# Substitutions in a minibinder against a bacterial phospholipid-binding protein

One tryptophan stands out at this site on the target, a bacterial phospholipid-binding protein: both a helix and the tail of the 72-residue starting binder lean against it. All structures and effects described here are model predictions, untested by experiment.

Target sequence: MALVLKSGAFVHGNPIPRRFSCEGEDLSPPLQWSDLPEGTESLVLIVDDPDAPDPAAPRMVWDHWILYNIPPSCSGLDAGAARGGLPEGVGEGVNSWGRTGYGGPCPPIGRHRYFHRLYALDTRLPDGLGQPTKDELLLAMDDHILAHAELVGTYDKSDPNDPG

Starting binder: QTYEEIIDEIIEIFEKARKEEKKPRIRAAYKKRIEMLKEYKKSEELKKALIEELKKSGGNKRKMLPAPPFFA

Folding the sequences together gives this model.
Amino acid sequence: MALVLKSGAFVHGNPIPRRFSCEGEDLSPPLQWSDLPEGTESLVLIVDDPDAPDPAAPRMVWDHWILYNIPPSCSGLDAGAARGGLPEGVGEGVNSWGRTGYGGPCPPIGRHRYFHRLYALDTRLPDGLGQPTKDELLLAMDDHILAHAELVGTYDKSDPNDPG
Amino acid sequence: QTYEEIIDEIIEIFEKARKEEKKPRIRAAYKKRIEMLKEYKKSEELKKALIEELKKSGGNKRKMLPAPPFFA
């Protein structure tokens, strides 16, 4: 059984609706997952954009949302969960804007890809980790990853055909 | 004033904020945003995009602090 990550708001490879972007309400997207491996003790969610600032000439990876210690009893996050809807005990990391929480797609030019990656870990990460950067979190996860799944959404501010 | 000069002024505002920031993780996050602004200077299209966003804020460069949402 392979770990599955989906959204009720967009299909893998398809545009992210405007309400989850800087052009709308900037809400975190709804996410659902299933088929956690036996032995899963916590989950990590990392959302980032490797196409910044311009997919024709990308220069850096921009981190949008970082969560860790999601309990294995949790099977998803409702839309807007980043604003007070996270399960008890979930830790938050510092995104590339220098804060915890979610920042939605807001690409300056072109169609960017937003990678939502869920990792199932065989341990909880220590509370002393605090509010890590993505790199600090990845280091703490090393040798604990049982499985991972990926969901990619896209966004382009200039495309009038994207769903609202 | 040229688009590059405007962006240089924004970078100076961010550099000052970075130097005043005491928390190492937050200071490092300013460095990434400054690097992004420098990338904007290298492209006419990105420069135009940033100037258009600045105009939406009434030309107030300090409104870009602490982080413009439109980087990614």
């Amino acid at each position: 059984m392979a770990l599955v990550l989906k959204s009720g708001a967009f299909v893998h490879g398809n545009p992210i609706p405007r309400r989850f972007s800087c052009e709308g309400e900037d809400l975190s997207p709804p996410l659902q997952w299933s088929d956690l491996p036996e032995g899963t003790e916590s989950l990590v969610l990392i959302v980032d954009d490797p196409d910044a600032p311009d997919p024709a000439a990308p220069r850096m990876v921009w981190d949008h949302w970082i969560l860790y210690n999601i309990p294995p009893s949790c099977s998803g996050l409702d839309a807007g969960a980043a604003r007070g809807g996270l399960p008890e005990g979930v830790g938050e990391g510092v995104n590339s804007w220098g804060r915890t929480g979610y920042g939605g797609p807001c690409p300056p030019i072109g169609r960017h890809r937003y990678f939502h990656r869920l990792y199932a870990l065989d341990t909880r990460l220590p509370d002393g980790l605090g509010q890590p950067t993505k790199d600090e979190l990845l280091l703490a996860m090393d040798d604990h990853i049982l499985a991972h799944a990926e969901l990619v959404g896209t966004y382009d501010k200039s495309d009038p055909n994207d769903p609202g | 004033q040229t688009y590059e000069e405007i962006i240089d002024e924004i970078i100076e505002i961010f550099e000052k904020a970075r130097k005043e920031e005491k928390k190492p993780r937050i200071r490092a996050a300013y460095k990434k945003r400054i690097e992004m602004l420098k990338e904007y200077k290298k492209s006419e299209e990105l420069k135009k995009a940033l100037i258009e966003e600045l105009k939406k804020s009434g030309g107030n460069k300090r409104k870009m602090l602490p982080a413009p949402p439109f980087f990614a």

That tryptophan is target Trp62, surrounded by binder Lys32, Arg33 and Met36 from helix 2 and Phe71 and Ala72 from the tail loop. Binder helix 3 covers target Pro108 and Ile109. Each variant is compared with its parent sequence, meaning the best design so far, and substitutions always refer to the binder.

## p.Phe71Trp

In the p.Phe71Trp variant, predicted recognition of the target is poorer than in the parent sequence. Either ring rests on target Trp62, so the contacts don't explain the drop.

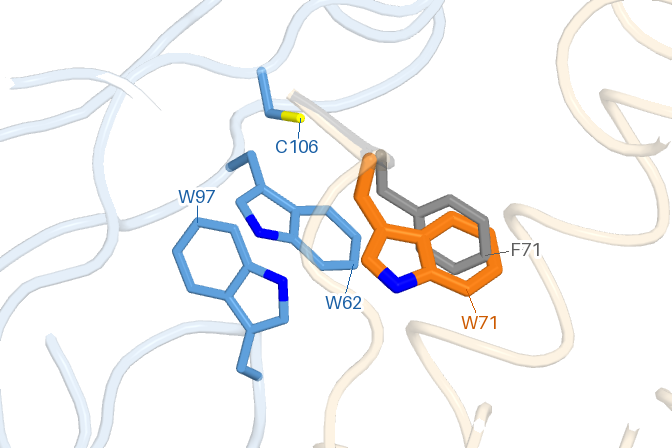
The p.Phe71Trp site, with the old side chain gray, the new one orange, and target Trp62, Trp97 and Cys106 blue. In every panel, a dashed line is a polar contact in that particular model; the text follows the consensus of the predictions, so the two can differ.

## p.Arg25Leu, p.Lys32Val, p.Glu35Val

The computed effect of these helix 2 substitutions is strongly unfavorable for binding. Binder Arg25 gives up its bonds to target Gln131 and Glu136, and Lys32 its hydrogen bonds to target Val61 and Ser96. New packing of binder Val35 against target Met60 apparently cannot compensate.

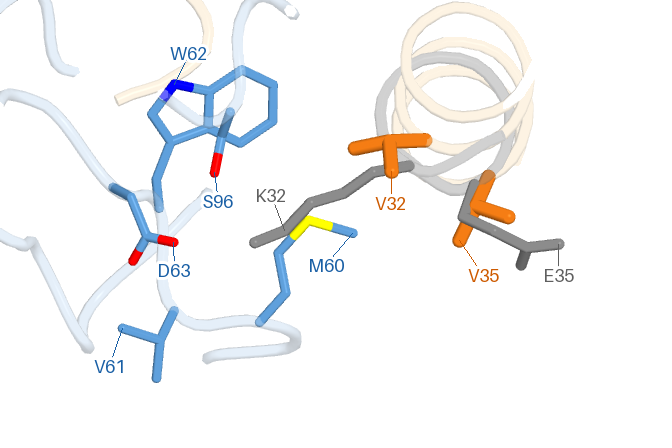
Substitutions p.Lys32Val and p.Glu35Val beside target Met60, Val61 and Ser96.

## p.Arg25Gly

Here's what p.Arg25Gly does: it leaves predicted affinity about unchanged. The hydrogen bond to the target's Gln131 backbone and the salt bridge to its Glu136 disappear, while binder Lys32 gains a salt bridge to target Asp63. The arginine seems dispensable, but the parent sequence stays.

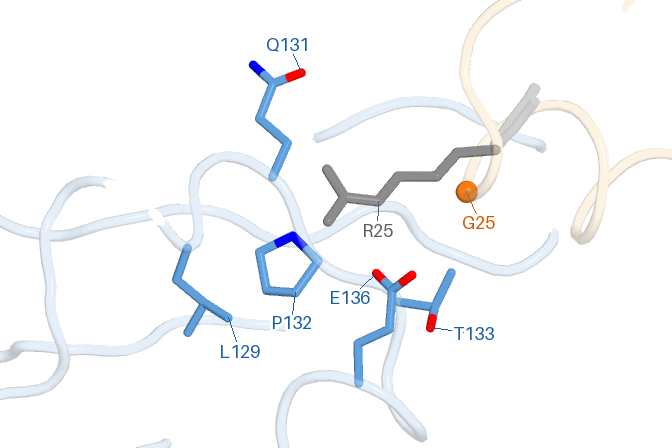
Substitution p.Arg25Gly near target Gln131, Thr133 and Glu136.

## p.Arg25Tyr, p.Lys32Met, p.Ala49Met

When these three are applied, modelled binding weakens sharply. Binder Tyr25 settles against target Val94, and Met49 in helix 3 against target Pro108, but the polar bonds of binder positions 25 and 32 are gone. Methionine has roughly lysine's reach without its hydrogen-bonding amine, which may contribute.

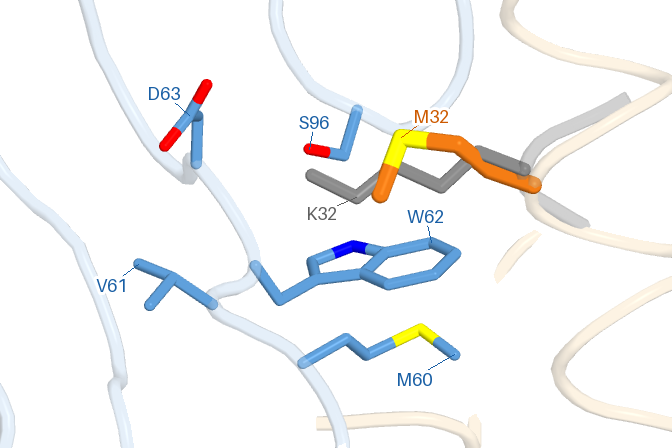
Substitution p.Lys32Met beside target Val61, Trp62 and Ser96.

## p.Arg25Asn

With p.Arg25Asn, the binder is predicted to hold the target more firmly. The short amide drops the salt bridge but still bonds to the target's Gln131 backbone. Binder Ile26 now meets target Val94, Lys32 pairs with target Asp63, and the Phe70 backbone bonds to target Trp97. Glycine also allows the Asp63 pairing, so that alone probably isn't the explanation. This becomes the parent sequence.

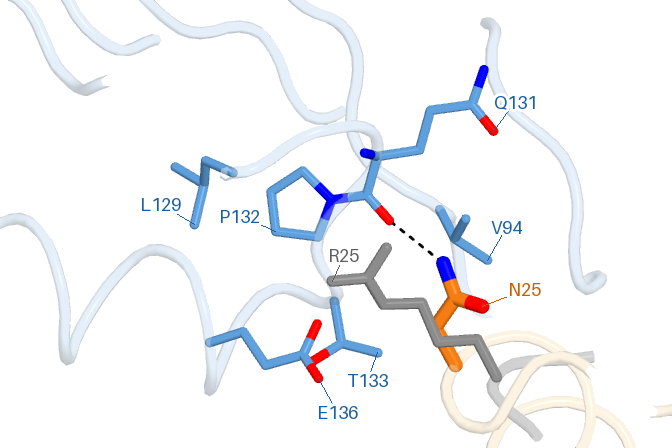
Substitution p.Arg25Asn near target Val94, Gln131 and Glu136.

## p.Tyr3Asp, p.Ile7Val, p.Pro69Asp

In this variant, computed recognition is poorer than in the parent sequence. Neither helix 1 position, 3 or 7, steadily touches the target. In the tail, proline's contact with target Cys22 gives way to an aspartate that lies against target Trp97 and Gly103 and pairs with Arg99, but sits near the target's likewise negative Asp26.

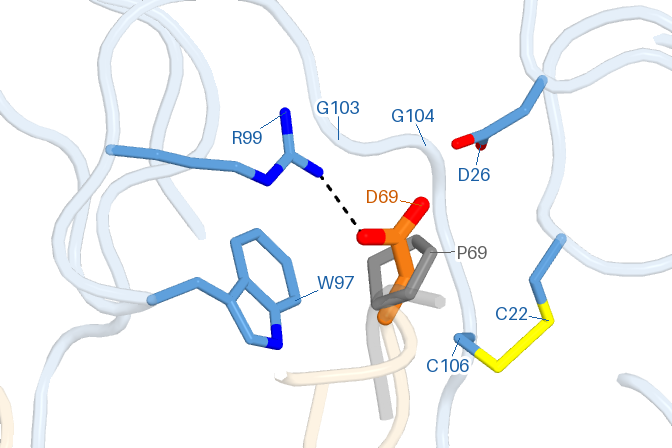
Substitution p.Pro69Asp among target Cys22, Asp26 and Arg99.

## p.Arg33Ile, p.Met36Phe, p.Pro69Tyr

The predicted effect here is strongly unfavorable for binding. Binder Phe36 keeps methionine's partners, and Tyr69 adds packing against target Asp26 and Cys106. However, binder Ile33 cannot make arginine's hydrogen bond to the target's Trp97 backbone, and binder Phe70 loses its bond to that residue too. Extra hydrophobic surface seems a poor replacement.

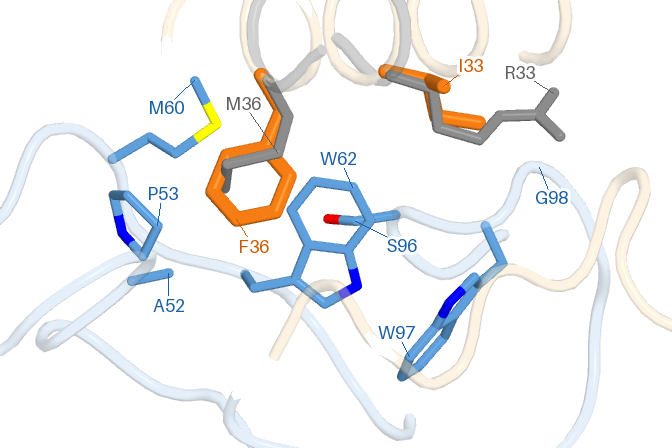
Substitutions p.Met36Phe and p.Arg33Ile with target Met60, Trp62 and Trp97.

## p.Ala49Lys

Here's what p.Ala49Lys does: it greatly lowers predicted affinity. The helix 3 alanine only grazes target Pro108; the lysine finds no lasting partner, and the binder docks differently. A long side chain may fit badly here, consistent with the earlier methionine-containing variant.

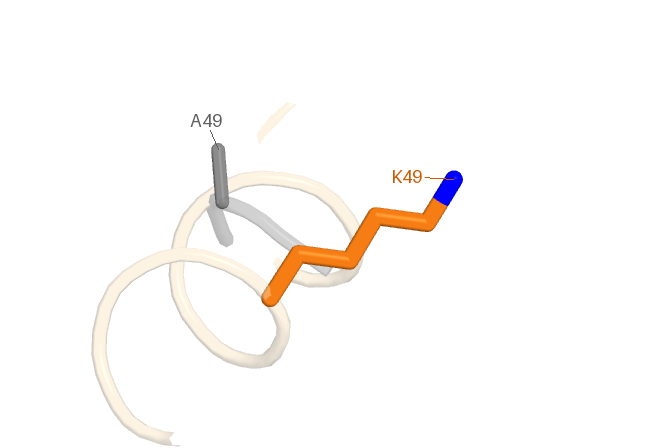
Substitution p.Ala49Lys, with the old binder overlaid on the new pose and no target residue near enough to draw.

## p.Pro69Asp

When p.Pro69Asp is applied alone, binding is expected to weaken sharply. The aspartate again pairs with target Arg99 while approaching Asp26, and the contacts gained with p.Arg25Asn vanish. Charge repulsion or loss of proline's rigidity could be responsible. Why the earlier triple substitution suffers less is unclear.

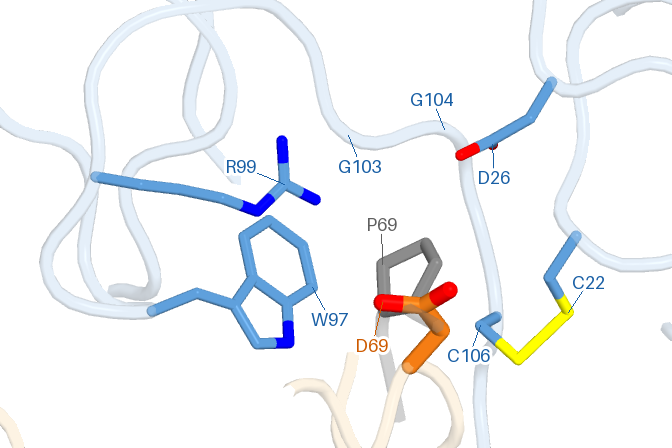
Substitution p.Pro69Asp with target Asp26, Trp97 and Arg99.

## p.Lys32Val, p.Glu53Trp, p.Phe71Asn

With these substitutions, the binder is predicted to hold the target far less firmly. They remove the lysine's polar network, the helix 3 glutamate that pairs with target Lys157, and the ring on target Trp62. The variant cannot be placed reliably, so its new contacts are unknown.

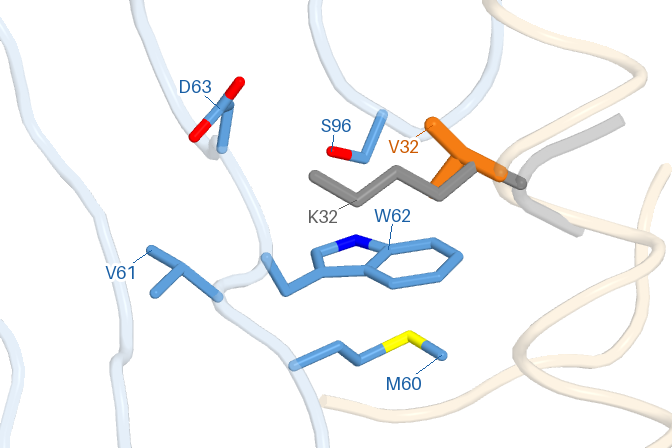
Substitution p.Lys32Val with target Trp62, Asp63 and Ser96.

## p.Arg33Gln, p.Ser57Leu, p.Pro66His

In this variant, predicted recognition improves over the parent sequence. Binder Gln33 preserves arginine's packing against target Trp62 and Trp97 and its bond to the Trp97 backbone, adding another to the Ser96 backbone. An amide, both donor and acceptor, suits exposed backbone. Binder positions 57 (helix 3) and 66 (helix 4) make no lasting target contact, but no variant separates the three effects. All are carried forward.

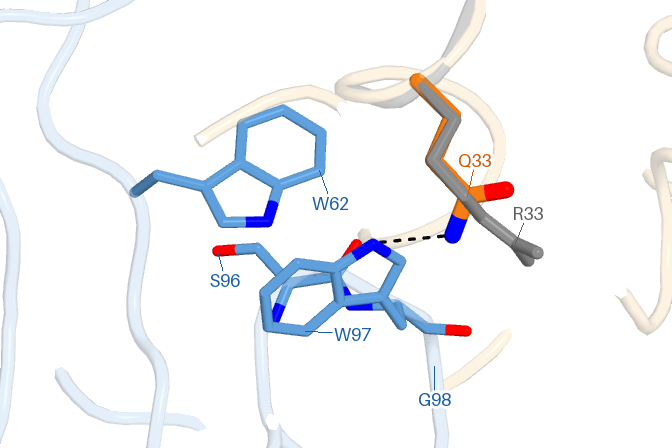
Substitution p.Arg33Gln beside target Trp62, Ser96 and Trp97.

## p.Tyr40Trp

The computed effect of p.Tyr40Trp is roughly neutral for binding. Either aromatic at this helix 2 position covers target Pro108, although the tail sheds some contacts in the variant. The larger ring offers no evident advantage, and tyrosine stays.

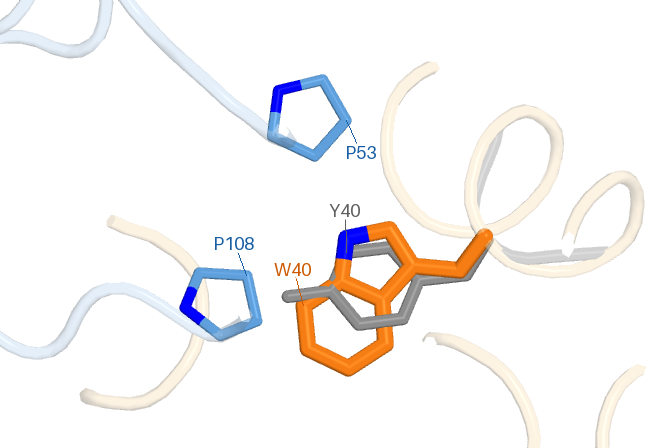
Substitution p.Tyr40Trp near target Pro53 and Pro108.

## p.Lys32Glu, p.Gln33Tyr, p.Glu39Trp

Here's what this helix 2 trio does: it lowers predicted affinity. Binder Glu32 loses lysine's bonds, plausibly repelled by target Asp63. Binder Tyr33 touches both target tryptophans without hydrogen bonding, and Trp39 lies against target Arg59 without glutamate's salt bridge.

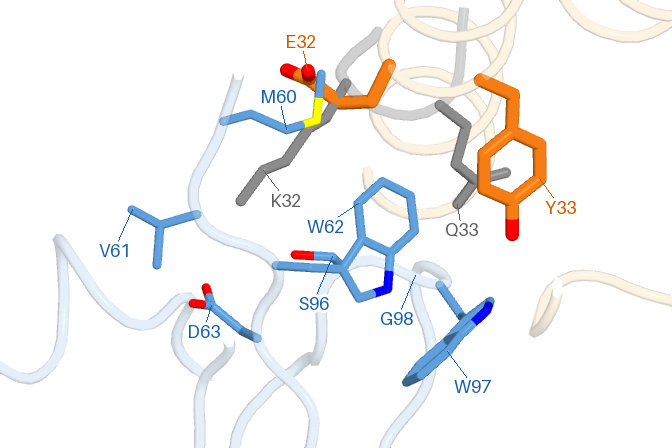
Substitutions p.Gln33Tyr and p.Lys32Glu with target Trp62, Asp63 and Trp97.

## p.Glu39Lys, p.Leu46Gln, p.Lys56Leu

When these are applied, modelled binding weakens. The binder shifts, losing its salt bridge to target Arg59 and its Leu46 packing against target Pro53, Pro108 and Ile109, a nonpolar patch that probably suits glutamine poorly. Removing binder Lys56 from beside the similarly charged target Lys157 doesn't rescue the combination.

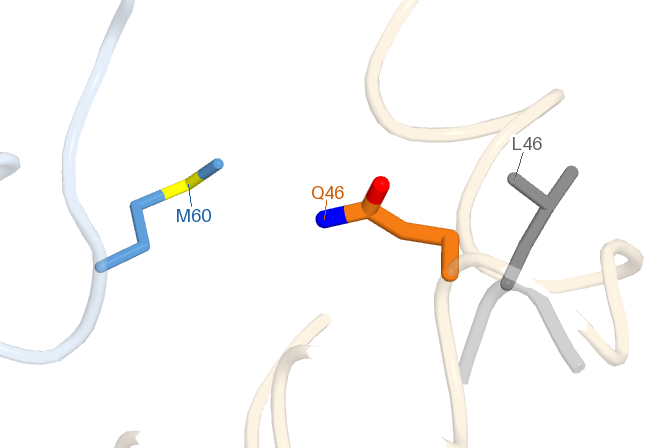
Substitution p.Leu46Gln and target Met60, with the old binder overlaid on the new pose.

## p.Phe70His

With p.Phe70His, the binder is expected to hold the target far less firmly. The tail's backbone bond to target Trp97 disappears and the docking changes. Histidine has the same backbone, so the cause is presumably indirect; phenylalanine may help shape the tail.

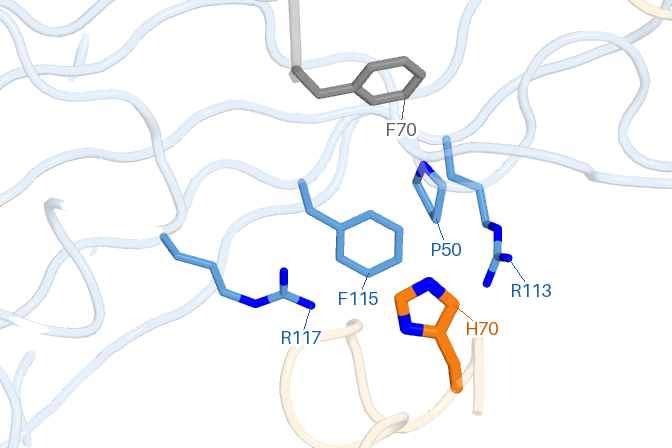
Substitution p.Phe70His near target Arg113, Phe115 and Arg117, with the old binder overlaid on the new pose.

## p.Leu46Thr, p.Ala67Leu, p.Phe71His

In this variant, predicted recognition is far poorer than in the parent sequence. In a rearranged complex, binder Thr46 leaves the nonpolar patch, Leu67 only brushes target Arg59 and Met60, and His71 meets target Thr133 instead of Trp62. Losing hydrophobic anchors in both helix and tail is a plausible cause.

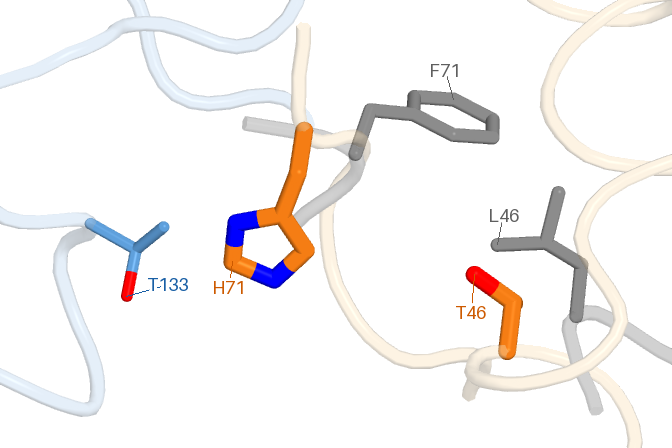
Substitutions p.Phe71His and p.Leu46Thr and target Thr133, with the old binder overlaid on the new pose.

## p.Ala29Lys

The computed effect of p.Ala29Lys is strongly unfavorable for binding. This helix 2 alanine skims the target loop from Asn95 to Gly98. Lysine packs against that loop, but binder Asn25 and Gln33 lose their bonds to target Gln131 and Trp97, respectively, suggesting that its bulk displaces the helix.

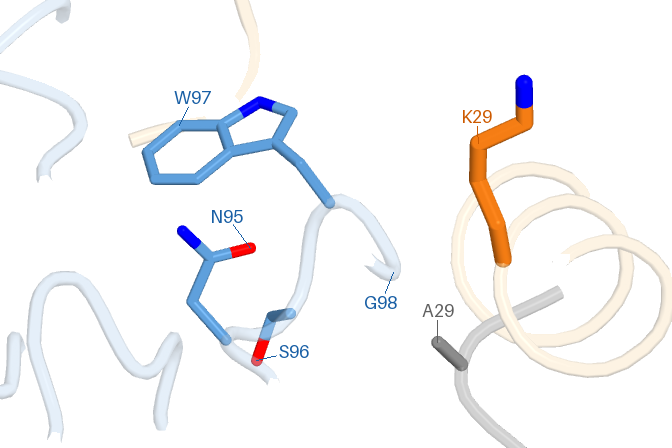
Substitution p.Ala29Lys beside target Asn95, Ser96, Trp97 and Gly98.

## The resulting design

The best design carries p.Arg25Asn, p.Arg33Gln, p.Ser57Leu and p.Pro66His, and is predicted to bind far better than the starting binder, with a confidently modelled interface.

Final binder: QTYEEIIDEIIEIFEKARKEEKKPNIRAAYKKQIEMLKEYKKSEELKKALIEELKKLGGNKRKMLHAPPFFA

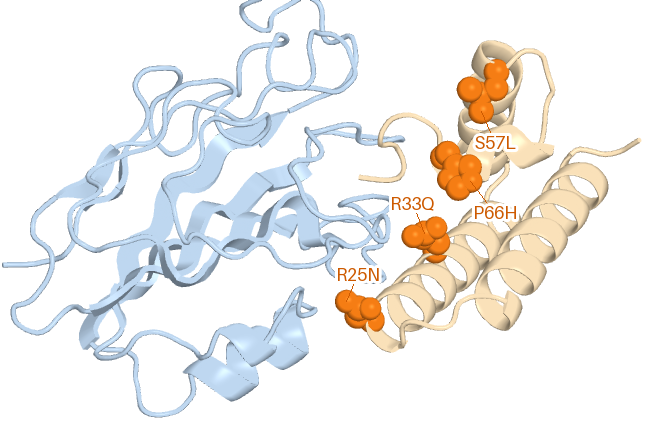
The final complex, with the target pale blue, the binder pale orange and substituted side chains as orange spheres.

## What this target wants

The predictions favor packing around target Trp62 and Trp97 combined with well-placed polar groups. On binder helix 2, that means amides at 25 and 33 for the target's backbone, lysine at 32 for its Val61, Asp63 and Ser96, and probably glutamate at 39 for its Arg59.

The favored binder also keeps nonpolar Met36, Leu46 and Phe71, though only the last is varied alone, and accepts tyrosine or tryptophan at 40. Its tail retains Pro69 and Phe70, with the Ala72 backbone bonding to target His64, Cys106 and Tyr114.

The predictions disfavor lysine in place of binder Ala29 or Ala49, aspartate beside target Asp26, and combinations that trade helix 2's hydrogen bonds for hydrophobic surface.